# Side-chain swaps in a minibinder against a single-stranded DNA-binding protein

Target, single-stranded DNA-binding protein from Enterobacteriaceae: MAKGINRVTLVGYLGQEPKIFREAEIAVAKLSLATSEEWTDKLTGEEKKQTEWHHVTLFGKLADVAEKFLHTGSLIFVEGQLQTHRWKDQSDIERYTTEIVVKHGGTMQMLGQATGTQSELLASSPIDFDEDA

Starting design, a 91-residue helical minibinder: DRRFDIDSPEIRELAYRLVKLMIYIFYDDEDEENSADARELREIAELLRDGDPETGFAKLRAFAERLREENGGSGRYYFFRLALRALRRNS

The two are predicted to dock like this:
């Protein structure tokens, strides 16, 4: 039995071009993903907005999809796991880096309609990618 | 055909490149690039390419085992498993 559930689901926009890394048969993509929340403060009437930035790491065929089809402003759905790395800086102070890792059991899908989005790209998703190739 | 030749120049070069890639993917943050782990990985890379390959691979194995024990579900350890598979397939 699992001791808990570590699953993150996000829908958001890329803030920059994906960073792609390749060696031999290994492909990795790193994404900067923004999610935003907006509301009106009922006490003041002020419009509020909060944007959260997420670091997403994709492996394998999803990295290939990111390289081919994702750009700054792309809207995507991501399901992965939170991974926090503890390390010490040069001053011996503990620091933490949190990423969302998409590997076995996770997914990433392009969503249409951000601006000039190709809905047909979702229809040609990676499932067709390994036929006869 | 299952042999993994640590003295093969091609295997050493591939291992060097994979360690360098791991550094670049996971340790290329301005502050984290100077972490103890990042420095250890750079030492391993130098051993694999230009130094004693037996020592380099032994240190890499020890690094990977520590990573598995501390964070075996991580993308960093997942990358290490992919790297080992690549080294075997290119032997």
């Amino acid at each position: 039995m699992a001791k808990g559930i570590n699953r993150v689901t996000l829908v958001g926009y890329l803030g920059q071009e994906p960073k792609i890394f390749r060696e031999a048969e290994i492909a990795v993509a790193k994404l900067s993903l923004a999610t935003s929340e907006e509301w009106t403060d009922k006490l003041t009437g002020e419009e509020k907005k909060q944007t959260e930035w997420h670091h997403v790491t994709l492996f394998g065929k999803l990295a290939d999809v990111a390289e081919k089809f994702l750009h700054t402003g792309s809207l995507i759905f991501v399901e992965g796991q939170l991974q926090t790395h503890r390390w010490k800086d040069q001053s011996d102070i503990e620091r933490y880096t949190t990423e969302i890792v998409v590997k076995h059991g996770g997914t990433m899908q392009m969503l249409g309609q951000a601006t000039g989005t190709q809905s047909e790209l979702l229809a040609s998703s990676p499932i067709d990618f390994d036929e006869d190739a | 055909d299952r042999r993994f030749d640590i003295d093969s120049p091609e295997i050493r070069e591939l291992a060097y490149r994979l360690v360098k890639l791991m550094i670049y993917i996971f340790y290329d943050d301005e502050d984290e690039e100077n972490s103890a782990d990042a420095r250890e990985l750079r030492e391993i890379a130098e051993l694999l390419r230009d130094g004693d390959p037996e020592t380099g691979f032994a240190k890499l194995r020890a690094f990977a085992e520590r990573l598995r024990e501390e964070n075996g579900g991580s993308g960093r350890y997942y990358f290490f498993r992919l790297a080992l598979r690549a080294l075997r397939r290119n032997s």

The site lay mostly on the target's β-strands. In the starting model, binder helix 1 rested against target Phe21, Glu23, Val28 and Lys30, and helix 2 reached target His85 and Trp87. Helix 5 covered target Ile26 and Phe59 and also met His85.

All structures and binding effects described here were computed, and none was measured. Each variant was built on and compared with the reference, meaning the best design up to that point, initially the starting design.

## 1. L18F/E32D

This variant was predicted to bind far worse and was dropped. In the reference, binder Leu18 in helix 1 packed against target Glu23. Binder Glu32 in helix 2 hydrogen-bonded to target His85 and Thr97 and lay against Trp87. The variant could not be placed reliably on the target. A bulky ring at 18 or a shortened acid at 32 might have spoiled the fit, but their effects could not be separated.

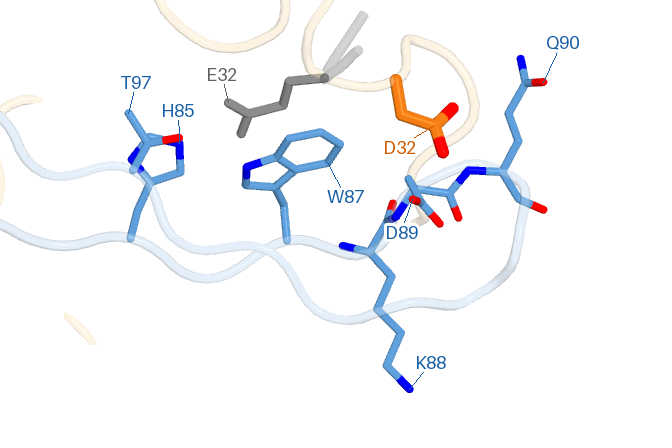
The binder's E32D swap near target His85, Trp87 and Thr97, with the old side chain gray, the new one orange and target residues blue. Dashes in these pictures mark polar contacts in a single prediction; the discussion ignores those that don't recur across predictions.

## 2. E32D/L82M

Predicted affinity decreased, and the reference was kept. Binder Asp32, a methylene shorter than glutamate, lost the hydrogen bonds and only grazed target His85 and Trp87. Met82 in helix 5 retained leucine's contacts with target Ile26 and Phe59. New contacts elsewhere, including a salt bridge from binder Arg88 to target Asp132, did not compensate. A carboxylate left near the interface without partners was a plausible cost, although methionine's flexibility could also have contributed.

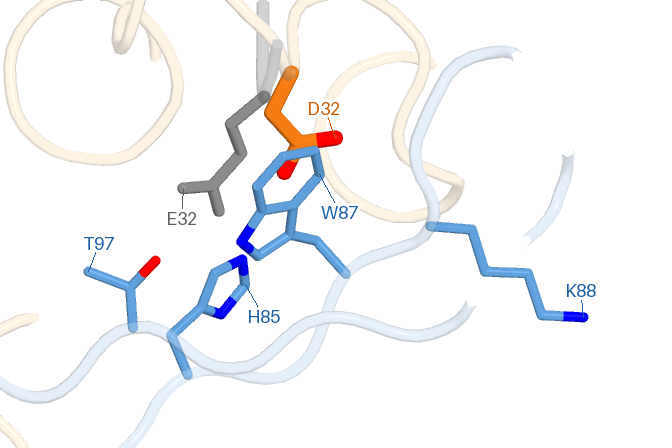
E32D in the binder, shown with target His85, Trp87, Lys88 and Thr97.

## 3. R17L/A83P

The pair was predicted to be very harmful and was discarded. Binder Arg17 in helix 1 had rested on target Glu23, while Ala83 in helix 5 had only brushed target Ile26. No dependable complex emerged. Leucine removed a positive charge beside an acid, and proline, which lacks a backbone NH, may have disrupted helix 5. Either could have accounted for the result.

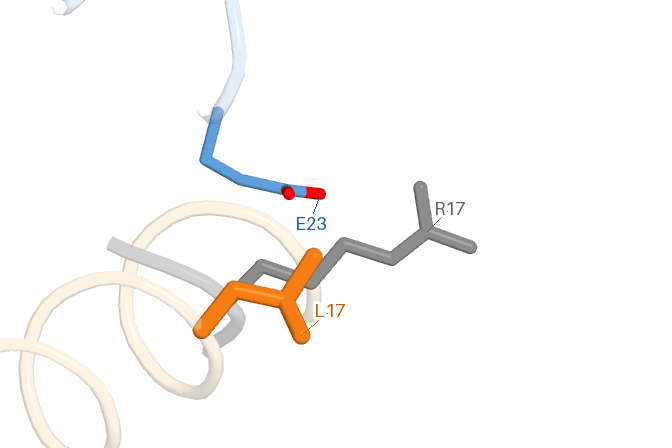
The binder's R17L swap beside target Glu23.

## 4. Y24P/R76A

This variant was predicted to bind better and became the reference. Binder Pro24 in helix 1 still packed on target Phe21, as tyrosine had. In helix 5, Arg76 had hydrogen-bonded to and leaned on target His85, whereas Ala76 made no lasting contact.

The surroundings rearranged. Binder Tyr27 now packed on target His85, and the backbone of binder Gly75 hydrogen-bonded to target Glu99. Binder Leu21 lost its contact with target Glu23, and binder Glu32 its hydrogen bond to target His85. Removing the long arginine may have let the binder settle differently, but neither swap was tested alone.

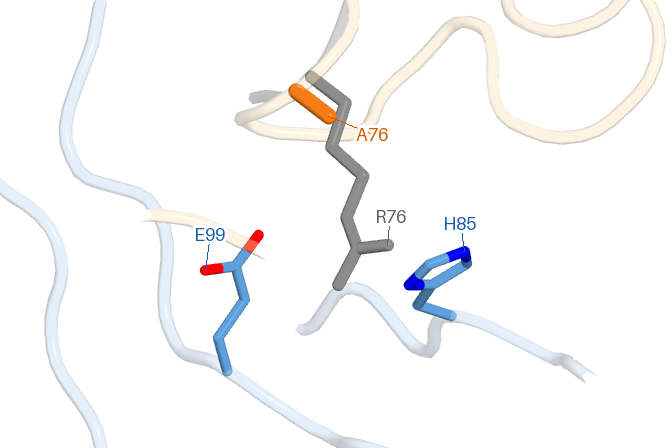
R76A in the binder, with target His85 and Glu99.

## 5. Y27P

Predicted affinity fell sharply, so tyrosine stayed. Binder Tyr27, in the loop after helix 1, had packed against target His85, and with proline the binding mode became uncertain. The likely costs were the loss of an aromatic face against the imidazole and a new restriction on the loop's backbone.

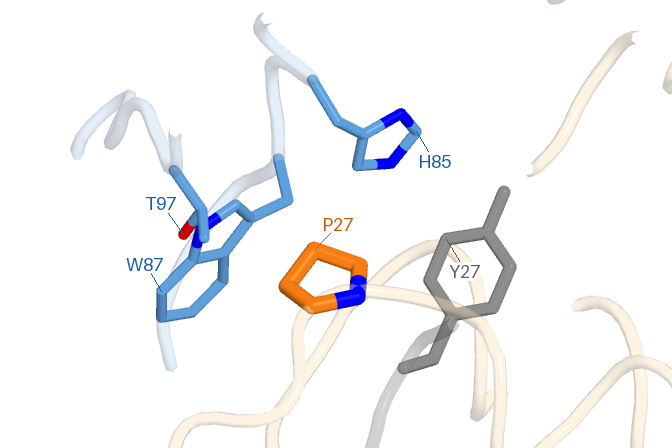
The binder's Y27P swap among target His85, Trp87 and Thr97.

## 6. R89K/N90R

These swaps were predicted to be helpful, and both were carried forward. At the end of helix 5, binder Arg89 and Asn90 had scarcely reached Glu25 in a target loop. Lys89 and Arg90 each formed a salt bridge with it. The pair added a positive charge on a long side chain, which probably suited this acidic edge of the site. How much each swap contributed remained unknown.

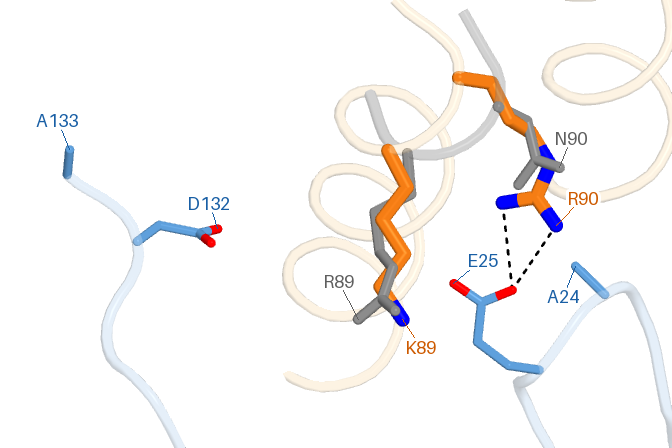
R89K/N90R in the binder, with target Ala24, Glu25, Asp132 and Ala133.

## 7. L18D

The variant was predicted to bind much worse and was set aside. Binder Leu18 had packed against target Glu23, and the aspartate version gave no trustworthy pose. Aspartate probably brought a repelling charge toward that glutamate while removing nonpolar packing. It is also a poor helix former. Together with variant 1, this suggested that position 18 was selective, though only here was it changed alone.

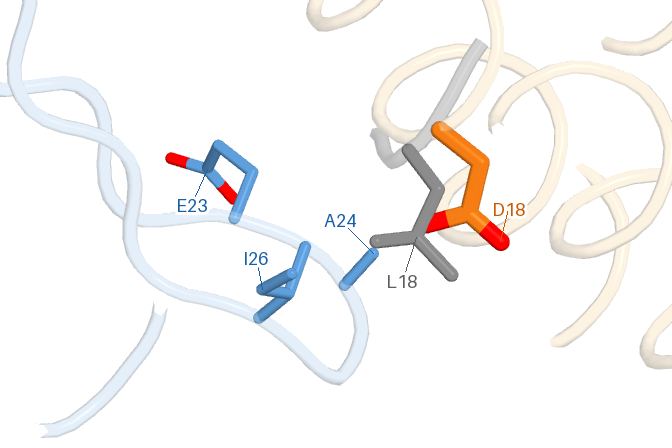
The binder's L18D swap near target Glu23, Ala24 and Ile26.

## 8. Y27Q/R90E

A large decrease in predicted affinity left the reference unchanged. Binder Tyr27 had lain against target His85, and binder Arg90 had paired with target Glu25. The variant's position on the target was unresolved. Glutamine removed the aromatic ring, and glutamate put a negative charge where a positive one had met an acid. Both were plausible causes.

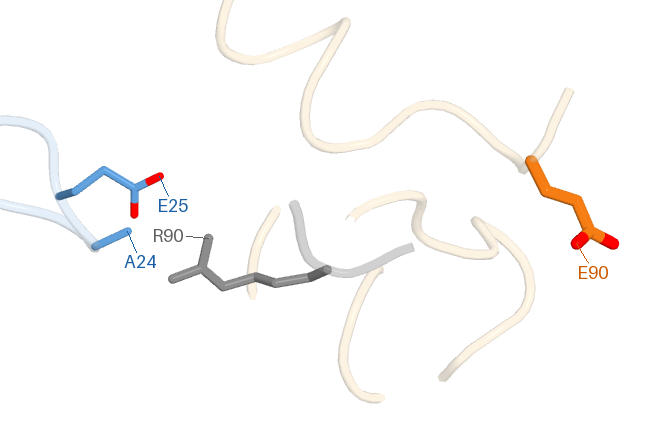
R90E in the binder beside target Ala24 and Glu25, with the variant laid onto the reference's pose.

## 9. E32A

Predicted affinity increased, and this variant took over as the reference. In the preceding reference's model, binder Glu32 again hydrogen-bonded to target His85 and packed on Trp87. Alanine gave up the hydrogen bond but kept the tryptophan contact.

The bond may not have repaid the cost of partly stripping water from a carboxylate, and alanine also favors helices. This reading fitted variant 2, where aspartate retained the charge while losing most of the contact.

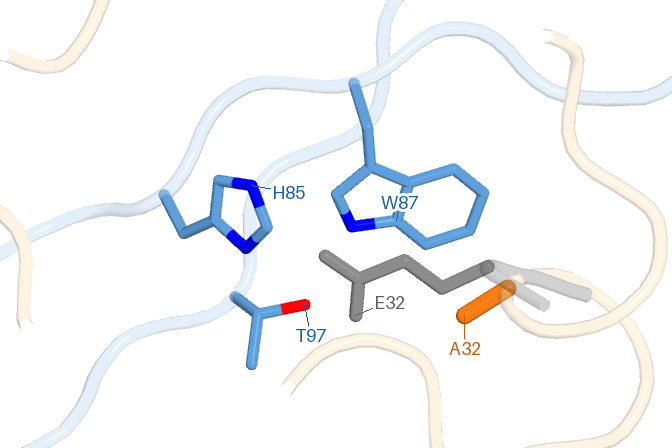
The binder's E32A swap with target His85, Trp87 and Thr97.

## 10. I25A/A86V

The pair was predicted to be harmless but brought no gain, and it was not kept. Binder Ile25 in helix 1 had packed on target Phe21, Val28 and Lys30. Alanine retained only the Phe21 contact and the backbone hydrogen bond to Lys30. In helix 5, Val86 packed on target Glu25 and Ile26, which Ala86 had hardly reached.

Elsewhere, binder Leu21 gained a contact with target Arg22, and binder Leu14 left target Glu23. The salt bridges from binder Asp28 to target Lys30 and from binder Lys89 to target Glu25 disappeared. Gains and losses may have balanced, or may all have been small.

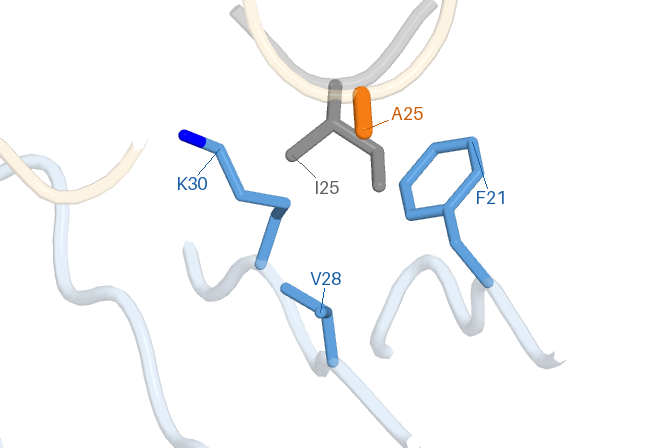
I25A in the binder, facing target Phe21, Val28 and Lys30.

## 11. D28E/G75E

This variant was predicted to bind worse and went no further. Binder Glu28, in the loop after helix 1, preserved aspartate's salt bridge to target Lys30 and also reached target Lys19. Binder Gly75 in helix 5 had made a backbone hydrogen bond to target Glu99. Glu75 instead packed on target Phe59 and Val101, with its charge close to Glu99. Repulsion and the lost hydrogen bond seemed the likelier explanation, although G75E was not isolated.

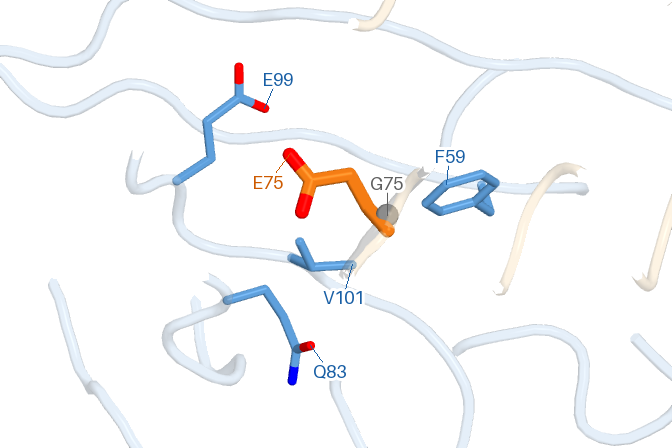
The binder's G75E swap among target Phe59, Gln83, Glu99 and Val101.

## 12. R81M/A83Q

Predicted affinity dropped steeply, and neither helix 5 swap was retained. Binder Arg81 had hydrogen-bonded to the backbone of target Asp130, whereas methionine lay against target Phe129 and Glu131. Gln83, like alanine, made only glancing contact with target Ile26. Binder Lys89 also lost its salt bridge to target Glu25. Losing a positive charge near the target's acidic tail may have mattered, but the contacts did not fully explain so large a drop.

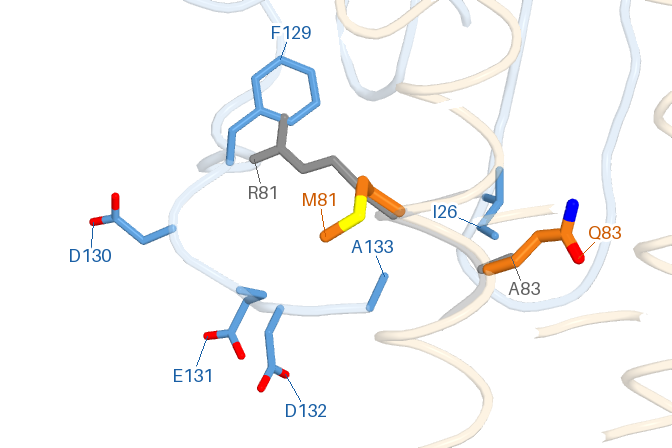
R81M/A83Q in the binder, with target Ile26 and the stretch from Phe129 to Ala133.

## 13. A36S/K59R

Predicted binding was essentially unchanged, and the reference stood. Binder residue 36 in helix 3 made a backbone-to-backbone hydrogen bond with target Lys88 as either alanine or serine, consistent with a bond that needs no particular side chain. Binder residue 59 in helix 4 had no persistent target contact as lysine or arginine.

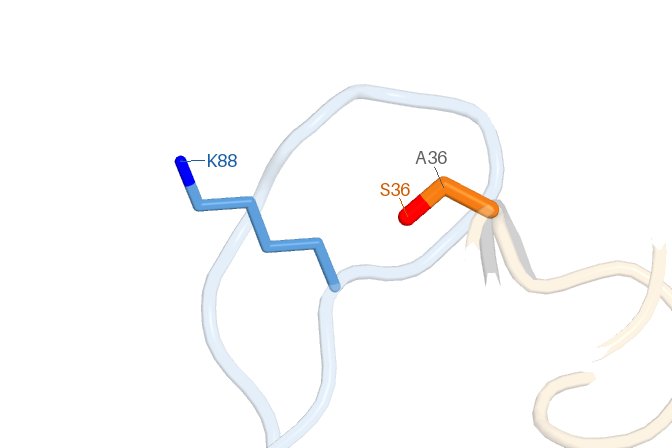
The binder's A36S swap next to target Lys88.

## 14. I25Q

This swap was predicted to be strongly harmful and was rejected. Binder Ile25 had nestled against target Phe21, Val28 and Lys30, and the glutamine variant found no convincing placement. Since alanine had been tolerated in variant 10, lost packing alone was an unlikely cause. More probably, a longer side chain with a polar amide fitted poorly into this largely hydrophobic patch.

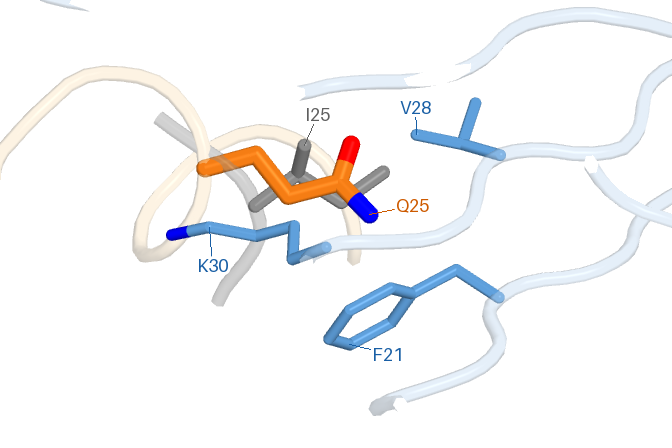
I25Q in the binder near target Phe21, Val28 and Lys30, with the variant laid onto the reference's pose.

## 15. I25A

On its own, I25A left predicted affinity about level, so isoleucine remained. Binder Ala25 again kept the packing on target Phe21 and the backbone bond to Lys30, while losing the side-chain contacts with Val28 and Lys30. Binder Phe26 picked up target Val28, perhaps making up for some of this. Binder Leu14 lost its contact with target Glu23, and the salt bridges from binder Arg17 to target Glu23 and from binder Asp28 to target Lys30 vanished. Alanine therefore had not needed Val86 to be tolerated.

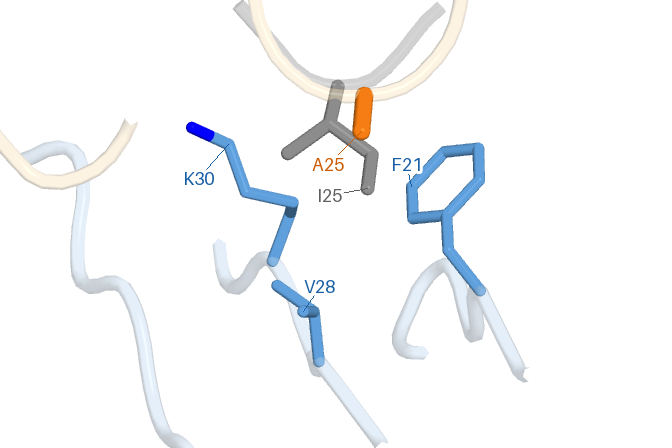
The binder's I25A swap with target Phe21, Val28 and Lys30.

## 16. T55E/N71S

The variant was predicted to bind about as well as the reference and did not replace it. Binder position 55 in helix 4 had no stable target contact before or after. In the loop before helix 5, Ser71 kept asparagine's contact with target His85 and its hydrogen bond to the backbone of Arg86, but no longer packed on Arg86. Binder Ser74 and Ala76 gained contacts with target His85, possibly offsetting that loss.

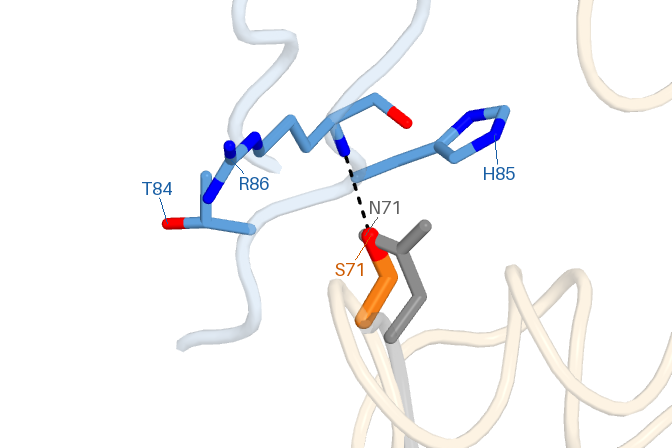
N71S in the binder, beside target Thr84, His85 and Arg86.

## The best design and what the target wanted

The best design was variant 9, carrying Y24P/E32A/R76A/R89K/N90R. Its interface was modelled with confidence, and it was predicted to bind far better than the starting design.

Final sequence: DRRFDIDSPEIRELAYRLVKLMIPIFYDDEDAENSADARELREIAELLRDGDPETGFAKLRAFAERLREENGGSGAYYFFRLALRALRKRS

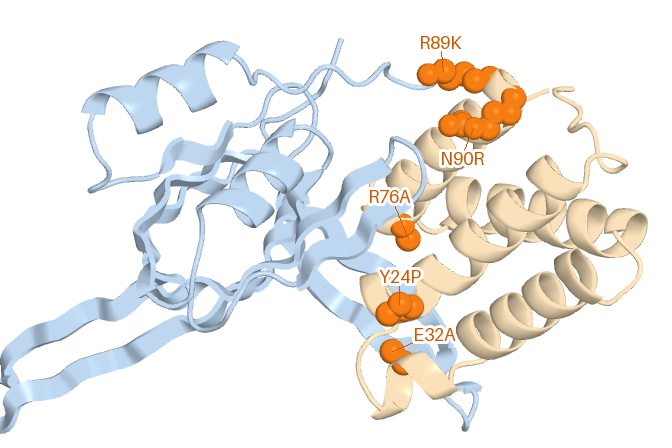
The whole final complex, with the target pale blue, the binder pale orange and side chains that differ from the start as orange spheres.

The predictions favored a nonpolar center. Binder Leu21, Pro24 and Ile25 covered target Phe21, while binder Phe26, Tyr78, Phe79 and Leu82 together covered target Ile26, Val28 and Phe59, though several of these were never varied. Position 25 accepted isoleucine or alanine but not glutamine. The models also preferred leucine at 18 against target Glu23, tyrosine at 27 against target His85, and a small, uncharged residue at 32 against target Trp87. Alanine at 76 was favored in combination with proline at 24.

Around that center, the predictions favored positive side chains facing the target's acidic parts: binder Arg17 by Glu23, Lys89 and Arg90 by Glu25, and Arg81 by the Asp130 backbone. Glycine at 75 left room for a backbone bond to target Glu99. The changes to avoid were acids at binder positions 18, 32, 75 and 90, and proline at 27 or 83. That evidence was firmest for 18, 27 and 32, where swaps were tested alone.